# Designing a minibinder against a thioredoxin family protein

The target is a thioredoxin family protein from a Betaproteobacteria bacterium.

Target sequence: MSADSRAPLSHVASAAELDALIAAPRPLLLTFTGPKCIICRQLAPMLNVVVQEHGDALASAKVDAEALTDLSERYEIRSLPTTMIIRDGKVADRITGFATAGKLREWIAQHAFS

Starting binder: DDYDELVYELIFKRDGNIYDIYTFFYEDGKLQAYRMIFNDDDYEEYKLSVTEEELDKAIELYKKLN

Here is the predicted structure of the unmutated complex.
Amino acid sequence: MSADSRAPLSHVASAAELDALIAAPRPLLLTFTGPKCIICRQLAPMLNVVVQEHGDALASAKVDAEALTDLSERYEIRSLPTTMIIRDGKVADRITGFATAGKLREWIAQHAFS
Amino acid sequence: DDYDELVYELIFKRDGNIYDIYTFFYEDGKLQAYRMIFNDDDYEEYKLSVTEEELDKAIELYKKLN
């Protein structure tokens, strides 16, 4: 069952919630964002498209990097947006800045499912 | 890329693919637009000062296409 298409990425409320997502047996796409980040706003529809394409095979979430600074420090976030794939409890890869849906598809295939 | 107030966001699609996004916002009391033009492999980005009349025309065109 897929998430509601109106809100495909849910905010992480705490480090404990993120730890629970990481513990699940499927890969996680995690993006760090900010409330006044224009590139984050432009990346969001690209992420929504590719996340919806994967349904339940790919978990997804976003972190407000300014609200959850402990997570920003934990993952050494230096610029926004930063998007990562977490697999088997480890960061498989990360990208910073904007990416098209096409680039995201290739990246997800390479790091989440291969 | 901080802003004081988001005004409007226009997302243009062709055959289900996003090809253009405009984000209109106020920054230091001035209306600005940030534009990204896409294909699967590339994008270009622009930041421009815009007038209220230009924003109104952009919204009108968007409504005609959607």
């Amino acid at each position: 069952m897929s998430a509601d298409s109106r809100a495909p990425l849910s905010h992480v409320a705490s480090a404990a919630e993120l730890d629970a997502l990481i513990a699940a047996p499927r890969p996680l796409l995690l993006t760090f964002t900010g409330p006044k980040c224009i590139i984050c706003r432009q990346l969001a529809p690209m992420l929504n498209v590719v996340v919806q394409e994967h349904g339940d095979a790919l978990a997804s979430a976003k972190v407000d990097a300014e609200a959850l600074t402990d997570l920003s420090e934990r993952y050494e976030i230096r610029s926004l947006p930063t998007t990562m794939i977490i697999r088997d409890g480890k960061v498989a890869d990360r990208i910073t800045g904007f990416a098209t849906a096409g680039k995201l598809r290739e990246w997800i295939a390479q790091h989440a499912f291969s | 890329d901080d802003y004081d107030e988001l005004v409007y966001e226009l997302i243009f699609k062709r055959d289900g693919n996003i090809y253009d996004i405009y984000t209109f916002f106020y920054e230091d009391g001035k209306l600005q637009a940030y534009r990204m033009i896409f294909n699967d492999d590339d994008y270009e980005e622009y930041k421009l000062s815009v007038t209220e009349e230009e924003l109104d025309k952009a919204i009108e065109l968007y409504k005609k296409l959607n």

Every structure and binding change described here is a computational prediction, not an experimental observation.

## 1. What does a negative charge do at position 17?

The first design mutates the binder from N to E at position 17, a strand 2 site with no steady target contact. Computed binding goes down, and the model cannot place the binder reliably. The contacts offer no explanation, and the starting binder remains the working design.

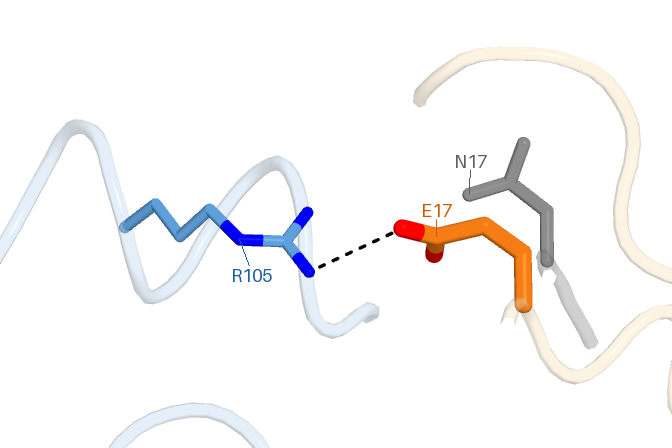
N to E at position 17 near target R105, with the old side chain gray, the new one orange and target residues blue. Throughout, dashed lines are the polar contacts of just the one model drawn; the text goes by what most predictions agree on, which may be fewer bonds.

## 2. How does glycine fare at position 40?

The mutation is D to G at position 40, a loop residue whose backbone hydrogen-bonds to target T100. The design is predicted to bind more weakly and is dropped. Its pose is uncertain. Glycine could make the same bond, but may leave the loop too flexible.

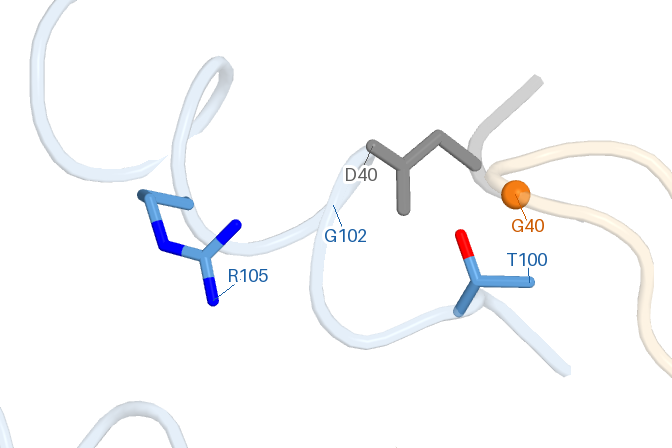
D to G at position 40, with target T100, G102 and R105.

## 3. Does the hydroxyl at position 34 matter?

Next comes Y to F at position 34, in strand 3. The tyrosine rests against target I38, I39 and Q42, and its backbone hydrogen-bonds to Q42. The calculation disfavors the mutation, so tyrosine stays. No dependable pose emerges, and the original contacts do not show why the hydroxyl should matter.

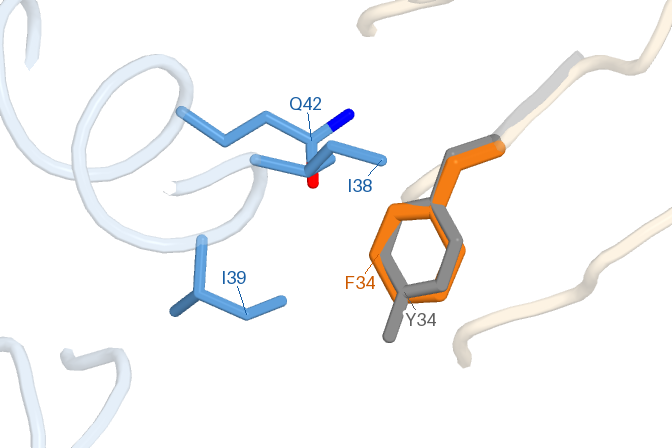
Y to F at position 34, with target I38, I39 and Q42.

## 4. What happens when positions 6, 9 and 38 change?

This design combines L to P at position 6, E to Q at position 9 and F to V at position 38. Binder L6 leans on target R41, E9 forms a salt bridge with that arginine, and F38 covers target M46, F98 and T100.

Computed binding goes up sharply, making this the working design. P6 still meets R41, Q9 hydrogen-bonds to the R41 backbone, and V38 keeps M46 and T100. Binder I18 also reaches target V49, and binder D40 gains a backbone bond to target G102. The smaller valine may let the binder settle closer, though no mutation can be credited individually.

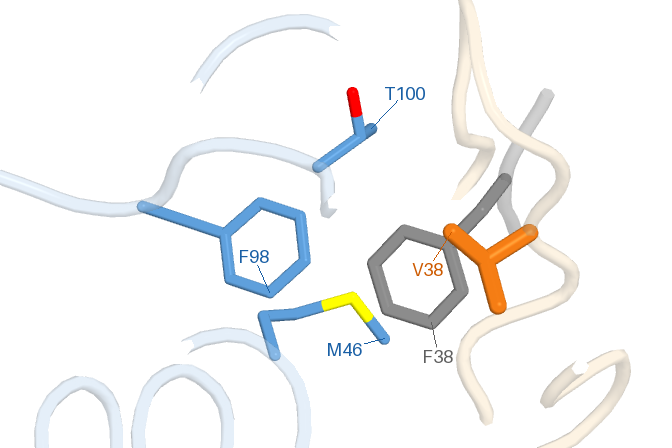
F to V at position 38, with target M46, F98 and T100.

## 5. Does side-chain length matter at position 11?

The mutation is I to V at position 11, where strand 1 lies against target P45. Predicted binding is essentially unchanged, and the working design stays as it is. Valine still reaches P45, so the extra carbon appears dispensable.

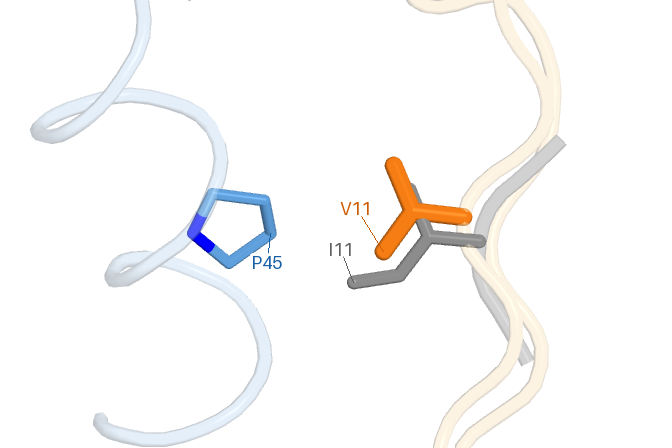
I to V at position 11, with target P45.

## 6. What if positions 11, 21 and 41 change together?

Here I to V at position 11 joins I to M at position 21 and D to N at position 41. Binder I11 touches target P45, I21 only grazes target Q42, P45 and M46, and D41 sits near the like-charged target E106.

The combination is predicted to bind more tightly and becomes the working design. V11 keeps its contact, M21 settles against Q42 and P45, and N41 removes a charge beside E106. Since valine alone made little difference, better packing at 21, reduced repulsion at 41, or both probably account for the gain.

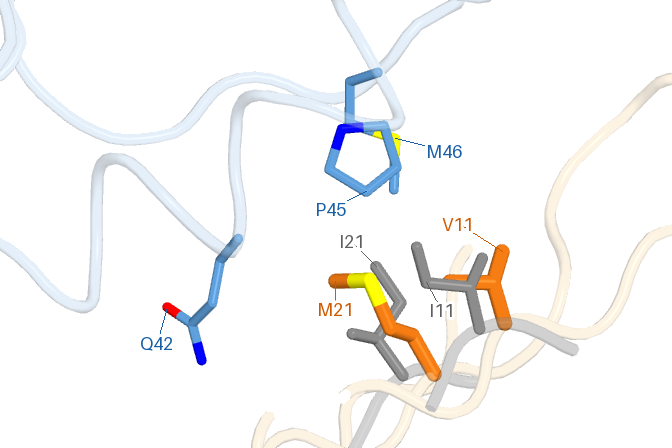
I to M at position 21 and I to V at position 11, with target Q42, P45 and M46.

## 7. What do mutations in strand 2 and the loops do?

The mutations are D to G at position 4, T to N at position 23, F to K at position 25 and D to E at position 42. Binder F25 sits against target I38. The others make glancing contacts: D4 with target K36, T23 with target I38 and Q42, and D42 with target T100.

Computed binding falls steeply, with no trustworthy pose, and the design is discarded. A charged lysine beside the nonpolar I38 is one plausible cause.

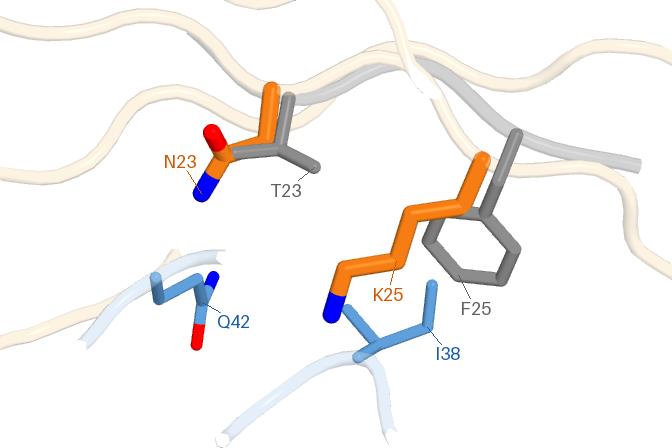
F to K at position 25 and T to N at position 23, laid onto the earlier pose with target I38 and Q42.

## 8. How does a more polar binding face fare?

This design makes Q to N at position 9, V to D at position 11, M to E at position 21 and F to Q at position 25. The old residues contact target R41, P45, Q42 with P45, and I38, respectively.

The calculation strongly disfavors the set, which is dropped. The binder has no clear placement. Burying polar groups against proline and isoleucine probably costs hydration with little in return.

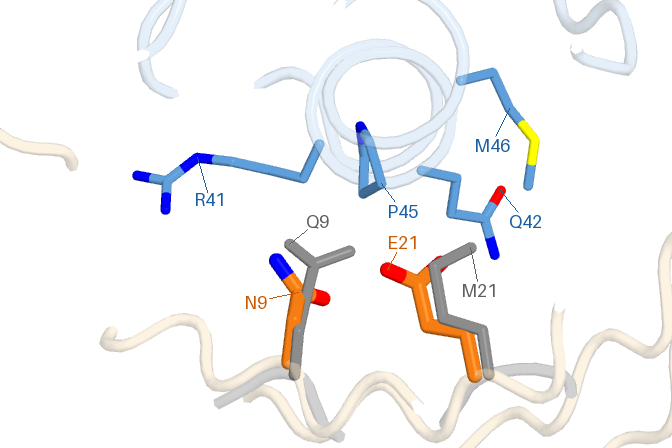
Q to N at position 9 and M to E at position 21, laid onto the earlier pose with target R41, Q42, P45 and M46.

## 9. What does a smaller residue do at position 43?

The mutation is Y to V at position 43, where strand 4 meets target F98 and T100. It is predicted to bind more weakly, so tyrosine stays. Valine keeps F98 but misses T100, and binder D40 loses its bond to target G102. The broad ring probably helps seat this edge.

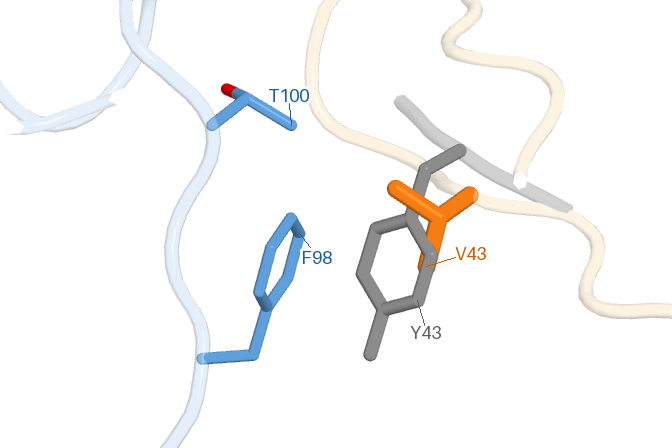
Y to V at position 43, with target F98 and T100.

## 10. What comes of changing positions 4, 21, 25 and 38?

The design combines D to V at position 4, M to N at position 21, F to L at position 25 and V to E at position 38. Binder D4 brushes target K36, M21 meets target Q42 and P45, F25 meets target I38, and V38 meets target M46 and T100.

Computed binding drops a long way, leaving the pose unresolved and the working design unchanged. Polar residues at 21 and 38 may suit their largely nonpolar surroundings poorly, though neither is tested alone.

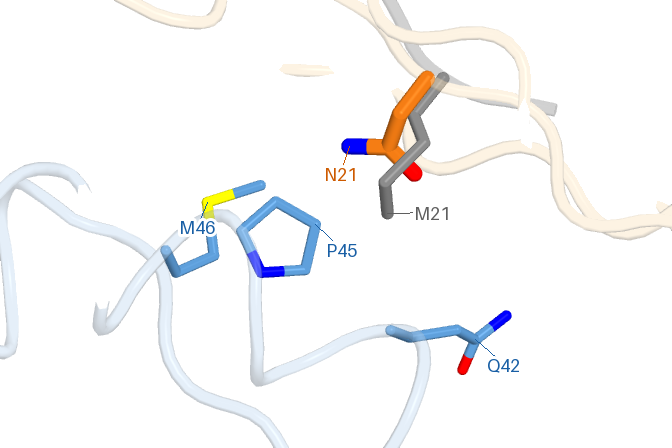
M to N at position 21, laid onto the earlier pose with target Q42, P45 and M46.

## 11. What does a nonpolar residue do at position 4?

The mutation is D to I at position 4, a loop site that only skims target K36. The calculation favors it, and it enters the working design. I4 and binder P6 both gain contact with target I38, probably forming a small hydrophobic cluster.

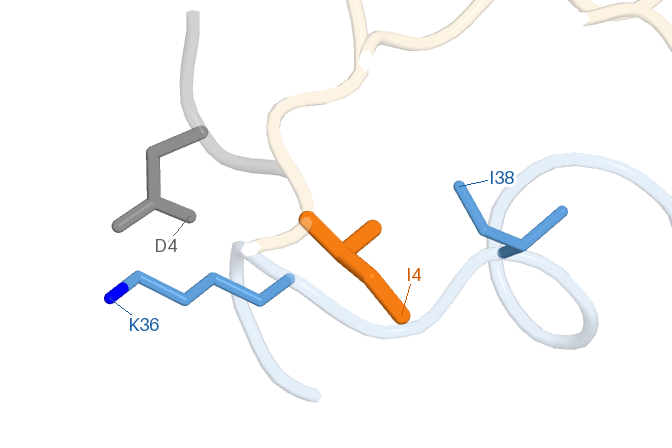
D to I at position 4, with the old binder laid onto the new pose beside target K36 and I38.

## 12. Do residues away from the main contacts matter?

The mutations are D to N at position 2, N to E at position 17, R to L at position 35 and E to K at position 60. Binder N17 lightly touches target R105, and the others have no steady target contact.

Computed binding goes up, and all four join the working design. E17 forms a salt bridge with R105, despite lying near the like-charged target E53. N2 grazes target K36 and I38, while L35 and K60 stay off the interface. Binder Y3 gains a hydrogen bond to target E66, and binder I4 a backbone bond to target C37.

The credit cannot be divided. E17 alone was disfavored in design 1, so its value may depend on the surrounding sequence.

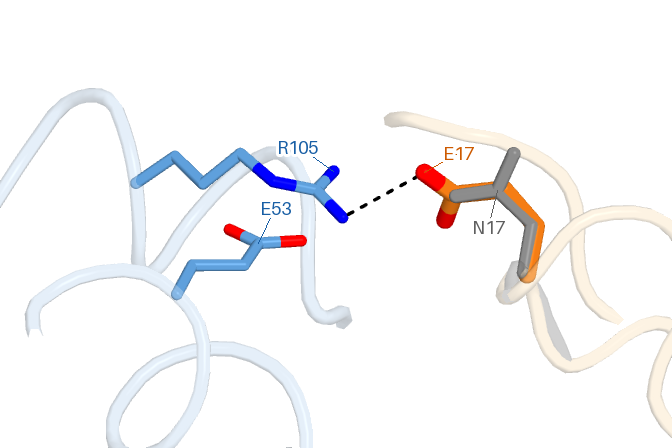
N to E at position 17, with target E53 and R105.

## 13. What happens when position 21 reverts?

M to I at position 21 replaces the methionine lying against target Q42 and P45. The design is predicted to bind much more weakly, so methionine stays. Isoleucine only grazes these residues and target M46. The longer, unbranched side chain seems to fill the space better, supporting a role for it in design 6.

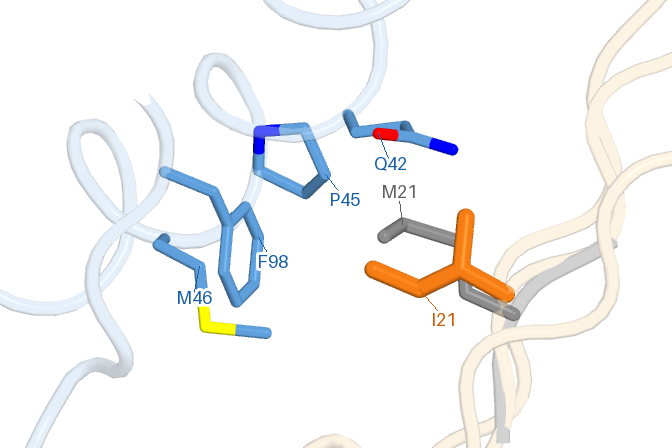
M to I at position 21, with target Q42, P45, M46 and F98.

## 14. How does a set including two prolines fare?

The mutations are E to A at position 5, Q to E at position 9, K to P at position 13 and Y to P at position 34. Binder E5 contacts target P35 and K36, Q9 bonds to the target R41 backbone, K13 brushes target V49, and Y34 touches target I38.

The calculation heavily disfavors this design, which finds no reliable pose and is set aside. Prolines may disrupt strands 1 and 3, and a charged glutamate cannot donate glutamine's hydrogen bond.

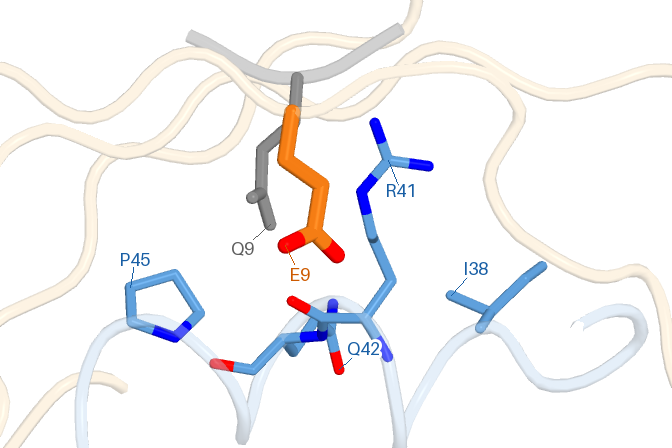
Q to E at position 9, laid onto the earlier pose with target I38, R41, Q42 and P45.

## 15. Is polarity important at position 9?

Q to L at position 9 replaces a residue that lies along target R41 and hydrogen-bonds to its backbone. Computed binding goes down sharply, and glutamine is retained. Leucine hardly reaches R41, the pose shifts, and the binder's bonds to target E66 and C37 disappear. The amide likely acts as an anchor.

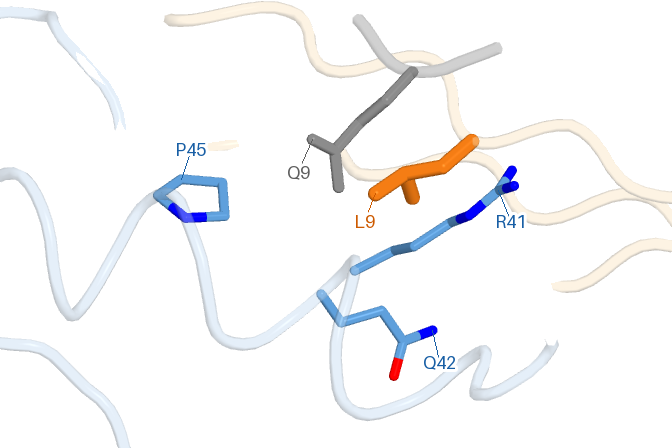
Q to L at position 9, with target R41, Q42 and P45.

## 16. What does an acid do at position 34?

The mutation is Y to E at position 34, where the ring rests on target I38. Predicted binding is far weaker, and the mutation is dropped. Glutamate hydrogen-bonds to target Q42 but gives up I38, and the bonds to target E66 and C37 are lost. The new bond apparently cannot make up for these losses.

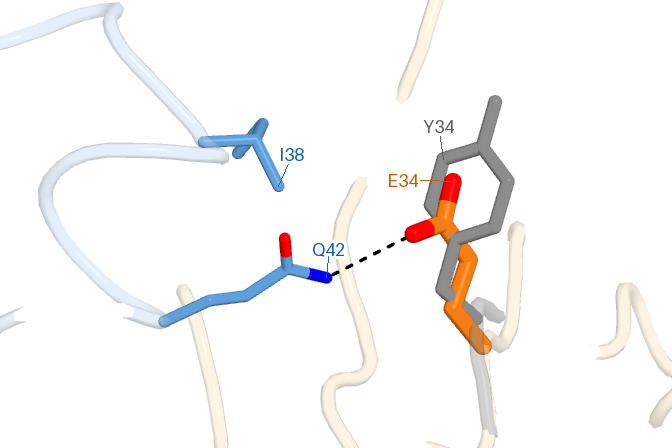
Y to E at position 34, with target I38 and Q42.

## 17. How does a larger ring fare at position 25?

F to W at position 25 enlarges another side chain touching target I38. The calculation strongly disfavors it, so phenylalanine stays. Tryptophan still meets I38, but binder I4 loses both I38 and its bond to target C37, and binder Y3 loses its bond to target E66. The bulkier ring may crowd out the binder's opening loop.

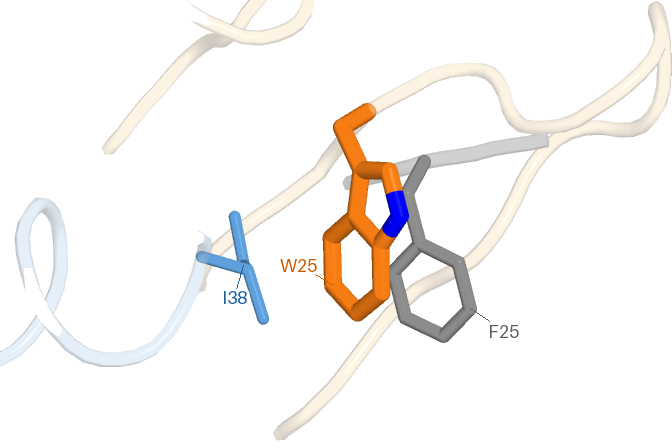
F to W at position 25, with target I38.

## What the target wants from a binder

The best design overall is design 12, which also carries the mutations from designs 4, 6 and 11. It has a confidently modelled interface and is predicted to bind far more tightly than the starting binder.

Final binder: DNYIEPVYQLVFKRDGEIYDMYTFFYEDGKLQAYLMIVNDNDYEEYKLSVTEEELDKAIKLYKKLN

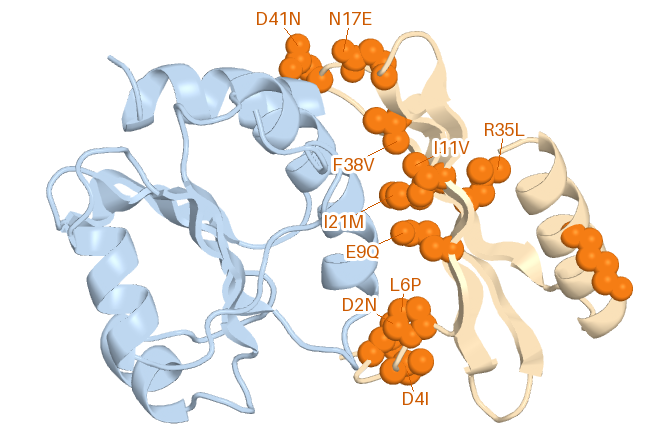
The final complex, with the target pale blue, the binder pale orange and side chains that differ from the start as orange spheres.

The predictions favor closely fitted, mostly nonpolar side chains in three places. Binder I4, P6, F25 and Y34 surround target I38. Along the target's Q42 to V49 stretch lie binder I18, a valine or isoleucine at 11, and methionine at 21. Binder M36, V38 and Y43 together cover target F98 and T100.

Polar contacts complete the modelled interface. Binder Q9 bonds to the target R41 backbone, Y3 and I4 bond to target E66 and C37, and D40 bonds to target T100 and G102. Binder D40 and E17 both pair with target R105, although the evidence for E17 is mixed.

The calculations argue against glycine at binder position 40, leucine at 9, isoleucine at 21, tryptophan at 25, valine at 43, and phenylalanine or glutamate at 34. Less certainly, because these mutations came in groups, they also disfavor prolines in the strands and polar residues on the nonpolar face.